Researcher: The target is a bacterial DUF1858 domain-containing protein.

Target sequence: MITKDTPVEEILQKYDVLIYFLENGVSPFSCAGAFPQSLGKLLEIKKVKDPDAFIDGLNKLIEESTR

Starting antibody Fv: VH: EVQLVESGGGLVQPGGSLRLSCAASGFTSNFYITNWVRQAPGKGLEWVGEILVVKSYETTHYAESVKGRFTISRDDSKNSLYLQMNSLKTEDTAVYYCARKDMVLMKPNGDYENEFPWGQGTTVTVSS VL: DIVMTQTPLSLSVTPGQPASISCKSSQSLLDDFGAWELNWVLQKPGQSPQRLIYEVSKRDSGVPDRFSGSGSGTDFTLKISRVEAEDVGVYYCMQSFNPLTFGQGTKLEIK

Computed backbone of the complex, before any changes:
């Protein structure tokens, strides 16, 4: 289960979910590499209005792809 | 260790076509960006284009000087990237390098690995 | 595109002496993750380019500690505290926002 404390690099390495991030307007990388900190920190920097909804949607996507 | 090897260079006439390959080995991530960079004889380095790969997602971008003529593609079964060069001009004469960056830097064992290897290059000559 | 300007374009150094190369970018190289997108690349005679320094000051594996990078904003410097014969080649600064752009190169020679 993904939480606000899960490293972004771990999420992107383990799951095929980049499109979910991009569709929600949250780029998780720069040319230097993937964001080096937690998901919660990324959502804070990107000023996501409802971080909990983002995380819930992400977990639902992951659960359905691994059923 | 990671390694990149370019191939497919040669002599071609203006208006011709050539396909370069960038074969990769030792990479463990499907999250990377690969750049094609060229160097005309006696000149500096010039970016040609890039492909960003994140598992099944990919996107490409090109320098204005080559847009519409050059196309980057991949073949995962061969661990290779290609640069298809069409409508070649004499100013496309250069050594062509691929340079690849793994975008995931923190490995599962906690090691930090930030590498950006370049291949050895392949020479393209566009001449009558 | 971000324009990268290097000075000097050529440098002749007595072995054991220091060398310094300046690189200026046309805009700030700080990304929105707080990382600096400035790199130094060395191309030795007859070889392909290889990265030396990333994020302004971080040395790649195997790069001697006589190489140091510094700078911020738009102004960056590569220093070699004591030049050795193996250091000859062309040094490029490179910014890694899209598209990648390079300085003109600084040719380092031993005199």
């Amino acid at each position: 289960m993904i939480t606000k404390d899960t490293p972004v690099e771990e999420i992107l390495q383990k799951y095929d979910v980049l499109i979910y991030f991009l569709e929600n307007g949250v780029s998780p990388f720069s040319c230097a590499g993937a964001f080096p900190q937690s998901l919660g920190k990324l959502l804070e920097i990107k000023k996501v209005k409802d971080p909990d909804a983002f995380i819930d949607g992400l977990n639902k996507l992951i659960e359905e792809s691994t059923r | 260790e990671v390694q990149l090897v370019e191939s497919g260079g040669g002599l071609v006439q203006p208006g011709g076509s050539l396909r370069l390959s960038c074969a990769a080995s030792g990479f463990t991530s499907n999250f990377y960006i690969t750049n094609w960079v060229r160097q005309a004889p006696g000149k500096g380095l010039e970016w040609v284009g890039e492909i960003l790969v994140v598992k099944s997602y990919e996107t490409t971008h090109y320098a204005e000087s080559v847009k519409g003529r050059f196309t980057i593609s991949r073949d995962d079964s061969k661990n290779s990237l290609y640069l298809q060069m069409n409508s070649l001009k004499t100013e496309d004469t250069a050594v062509y390098y691929c340079a690849r960056k793994d975008m995931v830097l923190m490995k599962p064992n906690g090691d930090y690995e930030n590498e950006f290897p370049w291949g050895q290059g392949t020479t393209v000559t566009v001449s009558s | 595109d971000i324009v990268m300007t290097q000075t000097p374009l050529s440098l002749s150094v007595t072995p054991g002496q220091p060398a310094s190369i300046s690189c200026k970018s046309s805009q700030s190289l700080l990304d929105d993750f707080g990382a600096w997108e400035l790199n130094w690349v060395l191309q030795k005679p007859g070889q392909s380019p290889q990265r030396l320094i990333y994020e302004v000051s971080k040395r790649d594996s195997g790069v001697p500690d006589r190489f140091s990078g510094s700078g911020s904003g738009t102004d960056f410097t590569l220093k070699i505290s004591r030049v050795e014969a193996e250091d000859v080649g062309v040094y490029y600064c490179m910014q890694s926002f899209n598209p990648l752009t390079f300085g003109q190169g600084t040719k380092l020679e031993i005199k």

Modeller: All structures and outcomes here are computed predictions, not measurements, and real binding may differ.

Researcher: Numbering each chain sequentially, light N98 in CDR-L3 just grazes target C31. What does light N98D do?

Modeller: Predicted binding is essentially unchanged, so the start remains the working design. The aspartate has no lasting target contact, and heavy M106 loses its backbone hydrogen bond to target E9. Light position 98 seems peripheral.

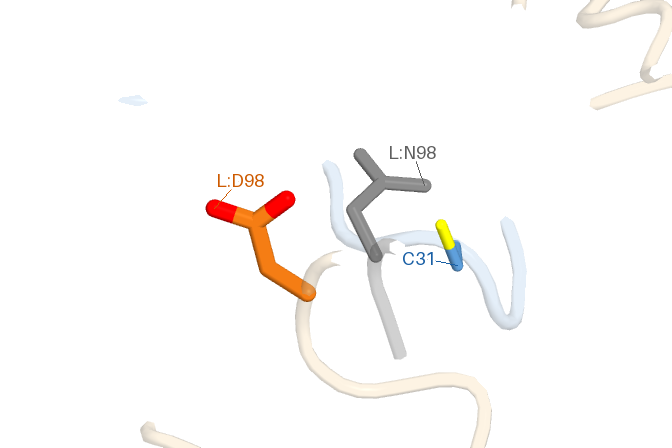
Light N98D beside target C31, with the old side chain gray, the new one orange and target residues blue. These views use one predicted model apiece and draw its polar contacts as dashes; some don't hold up in repeat predictions, and the text doesn't count them.

Researcher: Light D31 in CDR-L1 hydrogen-bonds to target S30. How does light D31Y fare?

Modeller: It underperforms badly in silico and is dropped. The antibody can no longer be placed reliably on the target. Losing the carboxylate, adding a bulky ring, or both could be responsible.

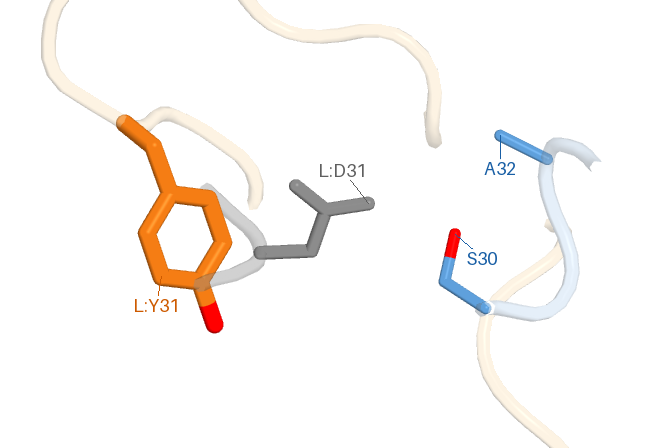
Light D31Y laid onto the earlier design's pose, with target S30 and A32.

Researcher: Light F33 in CDR-L1 lies against target P28, F29, S30, F35 and L42. What about light F33L?

Modeller: Predicted binding holds level, and phenylalanine stays. Leucine reaches only target F29 and F35, suggesting that hydrophobic contact with those two rings is enough in this design.

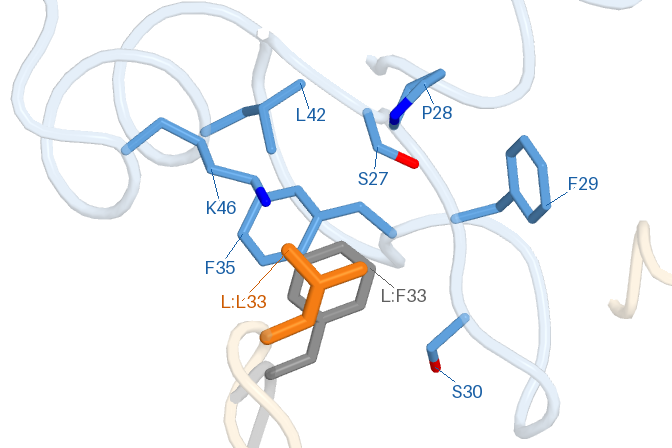
Light F33L among target P28, F29, S30, F35 and L42.

Researcher: Heavy K101 in CDR-H3 touches target A32 and hydrogen-bonds to its backbone, while light D32 in CDR-L1 forms a salt bridge with target K46. What happens with heavy K101L plus light D32M?

Modeller: The pair is predicted to diminish binding sharply and is not kept. No dependable binding arrangement emerges. Hydrophobic side chains cannot reproduce those polar bonds, a plausible cause, though the cost cannot be assigned to either substitution.

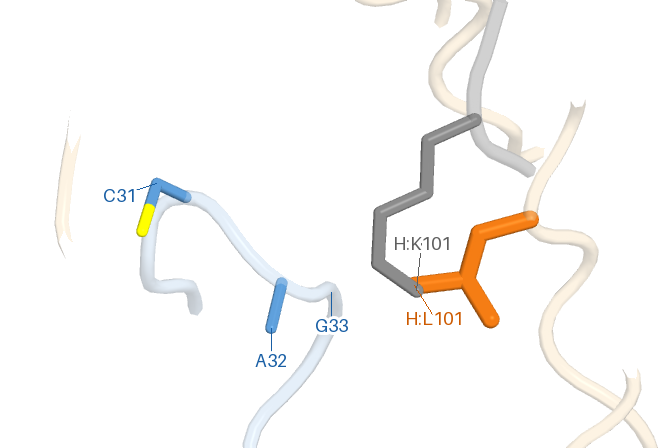
Heavy K101L near target C31, A32 and G33.

Researcher: Heavy L105 in CDR-H3 hydrogen-bonds through its backbone to target E9. Does heavy L105F change anything?

Modeller: It performs about equally in silico, and leucine stays. The bond survives, as it needs no particular side chain. Elsewhere, heavy K55 gains contact with target Q13, and heavy M106 loses its backbone bond to target E9.

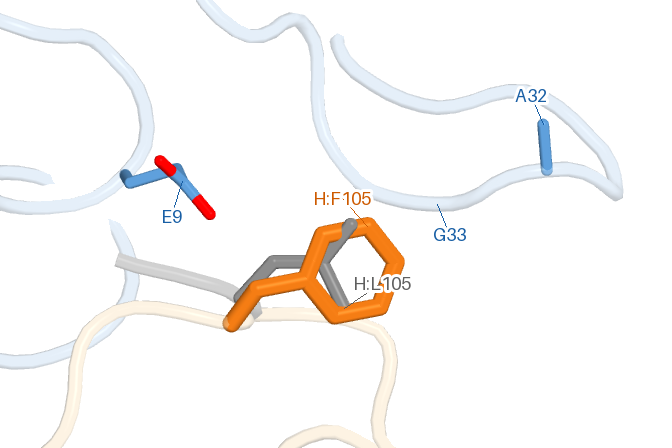
Heavy L105F with target E9, A32 and G33.

Researcher: Heavy F31 in CDR-H1 sits against target L12, F29 and A34. Heavy K55 in CDR-H2 hydrogen-bonds to the backbone of target Q13 and touches Y15 and D16. How do heavy F31M and K55R do together?

Modeller: Predicted binding is stronger, and this becomes the working design. Methionine keeps the same hydrophobic partners. Arginine hydrogen-bonds to the backbones of target Q13 and K14, lies along Q13 through D16, and forms a salt bridge with D16. Nearby, heavy N30 gains a hydrogen bond to the target Q13 backbone, heavy V54 meets target F29, and the heavy S56 backbone bonds to target D16. Arginine's broad guanidinium group can engage several oxygens at once, which may explain the gain, but methionine could also contribute.

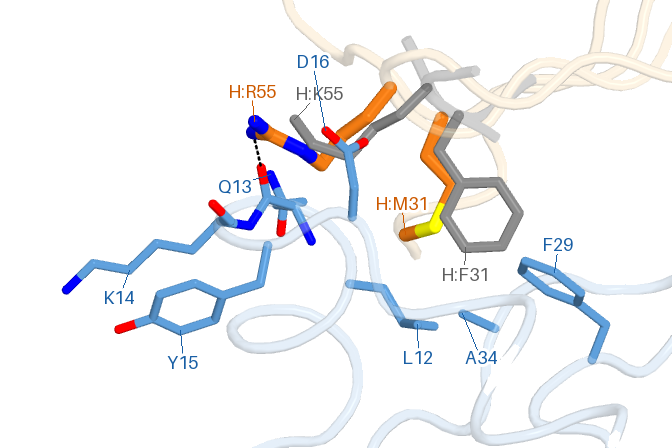
Heavy K55R and F31M with target L12 through D16, F29 and A34.

Researcher: Heavy Y57 in CDR-H2 covers target L18 and I19. Heavy M106 in CDR-H3 touches target P36 and makes a backbone hydrogen bond to target E9. What of heavy Y57I with M106W?

Modeller: That design underperforms in silico and is set aside. Isoleucine only brushes target I19, while tryptophan rests against target E9 without the bond. Heavy V104 gains contact with target E9, but heavy N30 loses its bond to target Q13, and heavy L105 leaves target A32 and G33. Poorer coverage of the helix or a disturbed CDR-H3 could each explain it.

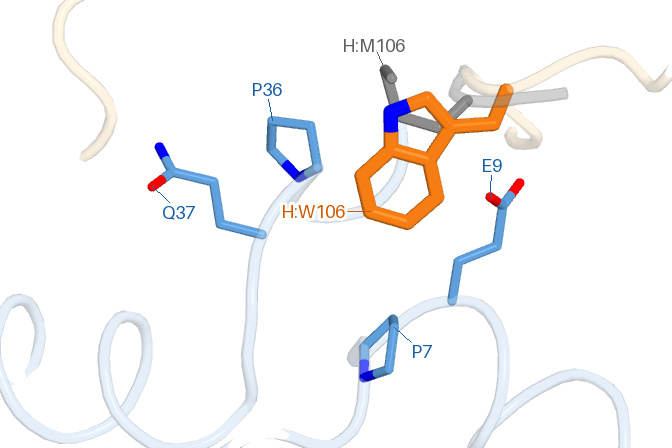
Heavy M106W near target P7, E9, P36 and Q37.

Researcher: Heavy R55 runs along target Q13 through D16. What follows from heavy R55G?

Modeller: Much weaker predicted binding, so arginine stays. Glycine makes no stable contact, heavy N30 and S56 each lose a hydrogen bond, and heavy M31 loses target A34. The arginine probably anchors this region, and glycine's flexibility may also loosen the loop.

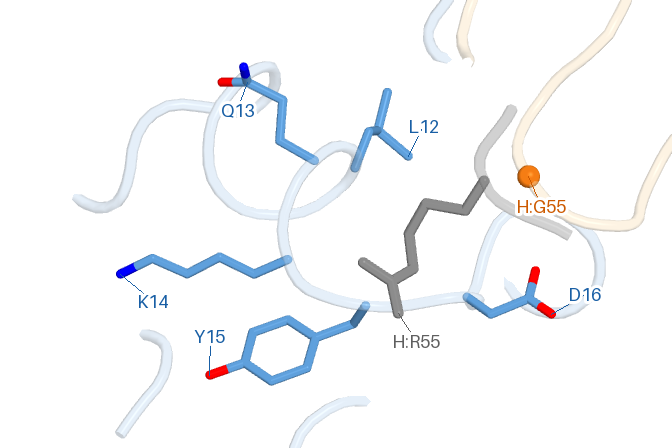
Heavy R55G beside target L12 through D16.

Researcher: Heavy L52 in CDR-H2 only skims target F29, as heavy N114 in CDR-H3 does target A32. How about heavy L52I with N114Y?

Modeller: Together they are predicted to diminish binding, and neither is kept. Isoleucine has no lasting contact, and tyrosine still only skims target A32. Heavy K101 shifts its hydrogen bond from the backbone of target A32 to that of C31, heavy Y112 meets target P36, and heavy M31 loses target A34. The cost may be indirect, but these contacts do not settle its cause.

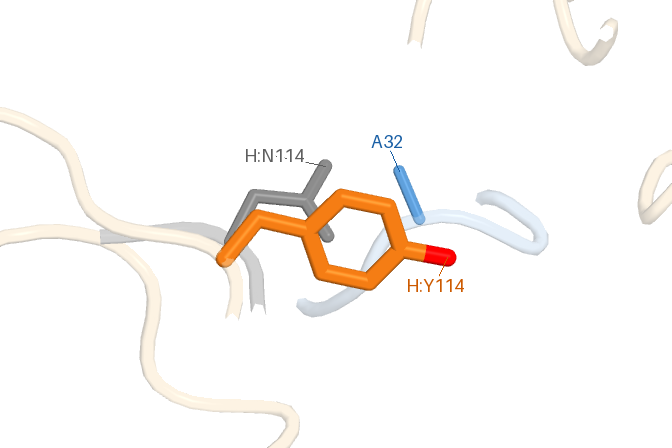
Heavy N114Y beside target A32.

Researcher: Light A35 in CDR-L1 has no consistent target contact. What does light A35F do?

Modeller: It is predicted to boost binding and joins the working design. The ring reaches target A32 and P36, probably covering nonpolar loop surface that alanine is too short to touch.

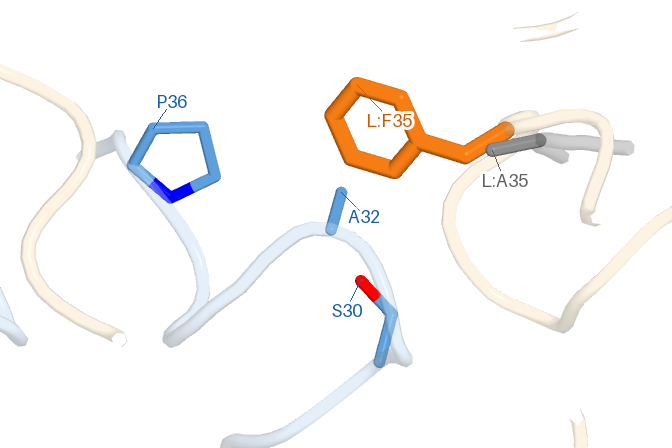
Light A35F with target S30, A32 and P36.

Researcher: Light E37, also in CDR-L1, now touches target C31 and hydrogen-bonds to its backbone. And light E37Y?

Modeller: This outperforms the working design in silico and is carried forward. Tyrosine rests against target C31, whose backbone now bonds to light D31 instead. Light F35 gains contact with target S30, while light F33 loses target P28. An aromatic ring may suit this spot because a neighbour can take over the polar role.

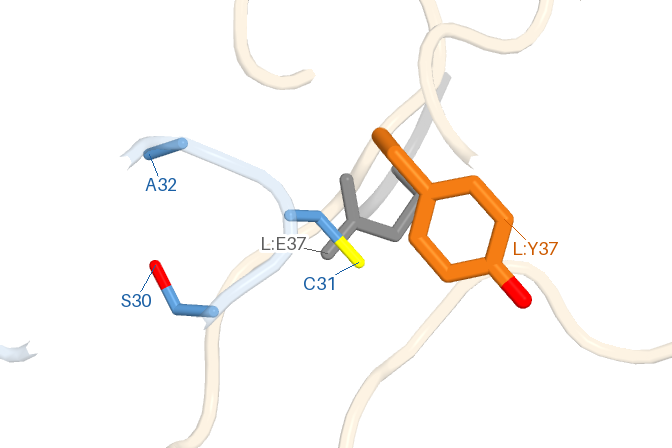
Light E37Y beside target S30, C31 and A32.

Researcher: With light D31 bonded to the target C31 backbone, what does light D31S give?

Modeller: Predicted binding is far weaker, with no reliable placement on the target, so aspartate stays. Since both small serine and large tyrosine do poorly, bulk alone is an unlikely explanation. The carboxylate's charge or geometry probably matters.

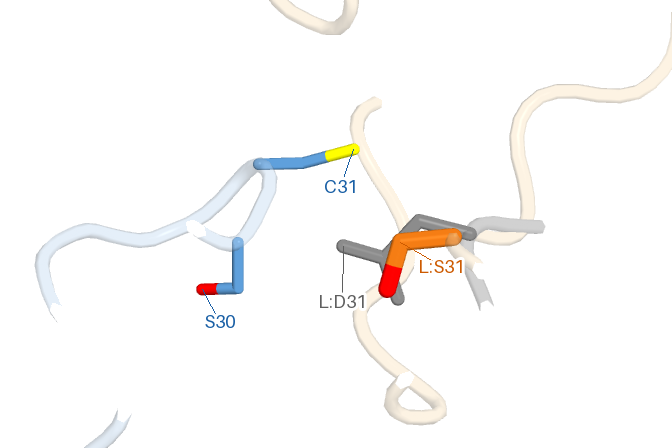
Light D31S laid onto the earlier design's pose, with target S30 and C31.

Researcher: Heavy L105 now touches target A32, G33 and P36, besides its backbone bond to target E9. How does heavy L105F fare in this setting?

Modeller: Here it underperforms severely in silico, and leucine is retained. Phenylalanine keeps those contacts except target G33. Heavy K101 loses its bond to the target A32 backbone, while light F33 regains target P28. The same substitution is neutral in the starting design, so the more closely fitted interface may leave less room for a ring.

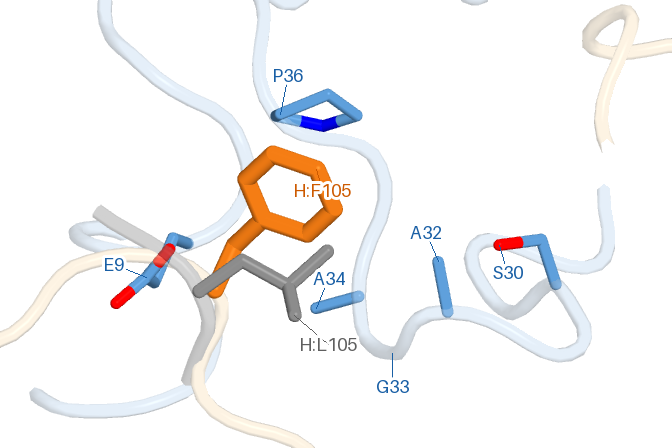
Heavy L105F among target E9, A32, G33 and P36.

Researcher: Heavy K107 in CDR-H3 makes no sustained contact with the target. What about heavy K107T?

Modeller: Predicted binding hardly moves, and lysine stays. Threonine does not engage the target either, so the position probably lies outside the interface.

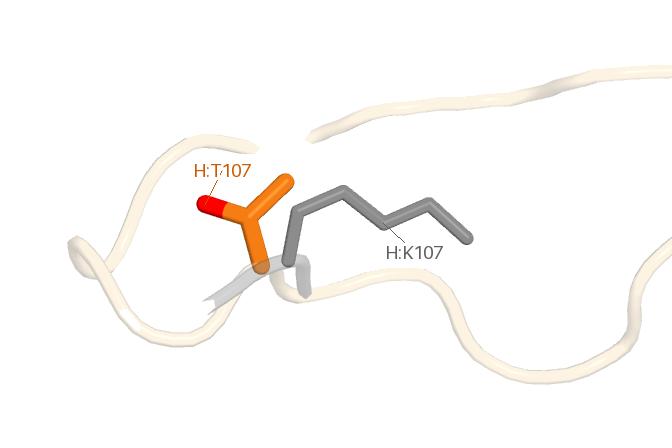
Heavy K107T, with no target residue close enough to be drawn.

Researcher: Heavy N30 in CDR-H1 hydrogen-bonds to the target Q13 backbone, and light F33 contacts target F29, S30, F35, L42, I45 and K46. What comes of heavy N30S plus light F33W?

Modeller: They are predicted to diminish binding greatly, and both are discarded. Serine only grazes target Q13. Tryptophan picks up target P28 and P36 but gives up I45 and K46 on the helix. The missing hydrogen bond, the altered ring contacts, or both could account for it.

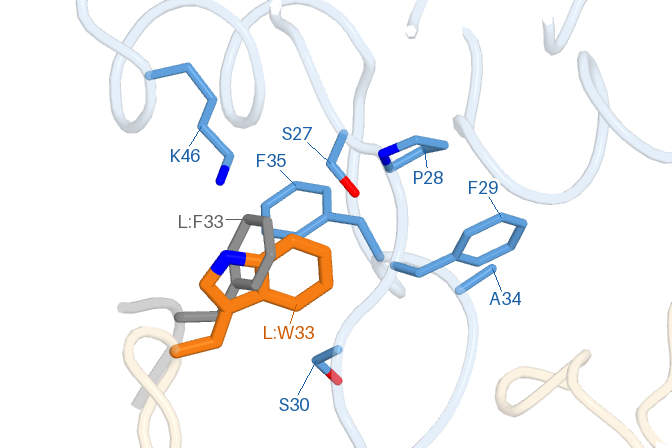
Light F33W among target P28, F29, S30, F35 and K46.

Researcher: Heavy S56 in CDR-H2 hydrogen-bonds to target D16 through both backbone and side chain. What does heavy S56R do?

Modeller: The two designs are about even in silico, so serine remains. Arginine keeps the backbone bond, lies against target D16 and forms a salt bridge with it. That may merely trade one polar interaction for another, especially as heavy R55 already pairs with this charge.

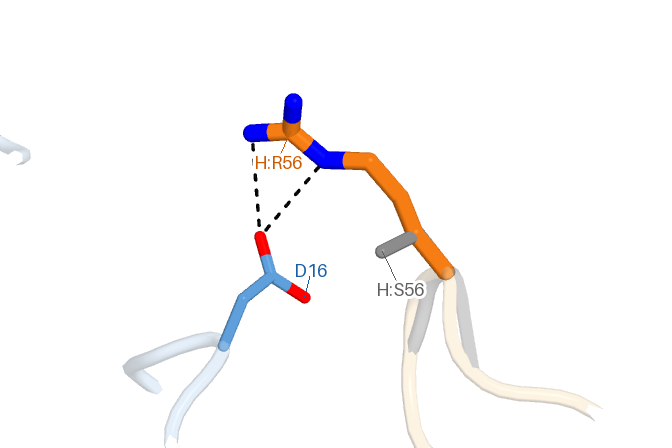
Heavy S56R beside target D16.

Researcher: Back at heavy L105, with its bond to target E9 and contacts with target A32, G33 and P36, what about heavy L105Y?

Modeller: Predicted binding is weaker, and leucine again stays. Like phenylalanine, tyrosine keeps the bond and touches target A32 and P36 but misses G33. Branched leucine seems to fit this loop better than a flat ring does in the working design.

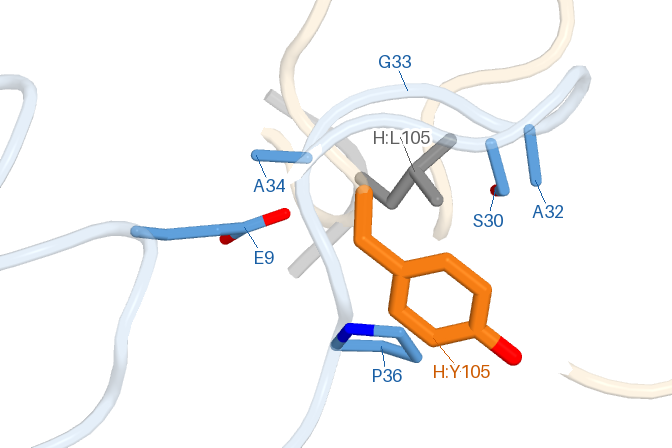
Heavy L105Y among target E9, A32, G33 and P36.

Researcher: Heavy V104 in CDR-H3 rests against target Q13. How does heavy V104H do?

Modeller: It underperforms by a wide margin in silico and is not adopted. Histidine only brushes target E9, and neighbouring heavy L105 loses target A32, G33 and P36. The larger, more polar side chain probably displaces this stretch of CDR-H3.

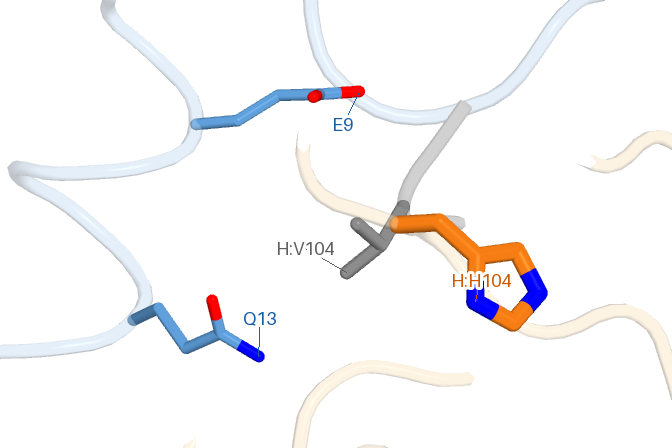
Heavy V104H near target E9 and Q13.

Researcher: Which design is best overall?

Modeller: The one carrying heavy F31M and K55R with light A35F and E37Y. Its predicted binding is far stronger than the start's, and its interface is modelled with confidence.

Its sequence: VH: EVQLVESGGGLVQPGGSLRLSCAASGFTSNMYITNWVRQAPGKGLEWVGEILVVRSYETTHYAESVKGRFTISRDDSKNSLYLQMNSLKTEDTAVYYCARKDMVLMKPNGDYENEFPWGQGTTVTVSS VL: DIVMTQTPLSLSVTPGQPASISCKSSQSLLDDFGFWYLNWVLQKPGQSPQRLIYEVSKRDSGVPDRFSGSGSGTDFTLKISRVEAEDVGVYYCMQSFNPLTFGQGTKLEIK

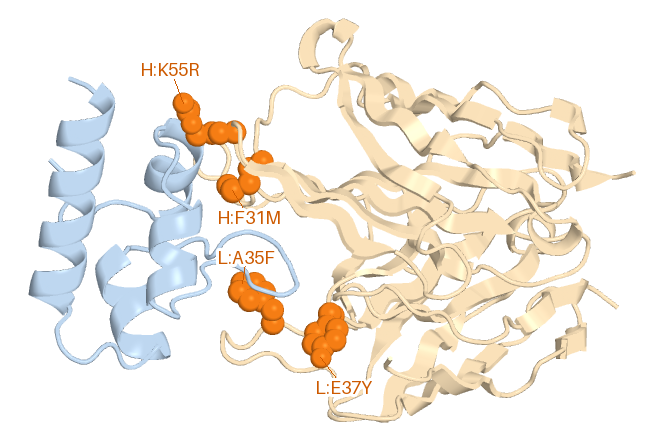
The whole final complex, target pale blue and binder pale orange, with side chains that differ from the start as orange spheres.

Researcher: What does this target want from a binder?

Modeller: Along target Q13 through D16, the predictions favor a polar network: arginine at heavy 55, accompanied by heavy N30 and by serine or arginine at heavy 56. Beside it they favor hydrophobic cover, with heavy M31 on target L12 and A34 and heavy Y57 on target L18 and I19, though no substitution isolates heavy 30, 31 or 57.

On the target loop from F29 to P36, they favor backbone hydrogen bonds surrounded by close nonpolar contact. Light D31 and heavy K101 and M103 supply the bonds, aromatics at light 35 and 37 add surface, and branched aliphatic side chains suit heavy 104 and 105. Light 33 takes phenylalanine, or leucine in the starting design, while acidic light D32 pairs with target K46.

The predictions argue against replacing light D31, removing the side chain at heavy 55, putting histidine at heavy 104, or placing a ring at heavy 105 once leucine fits the loop. They also disfavor making heavy 101 and light 32 hydrophobic together.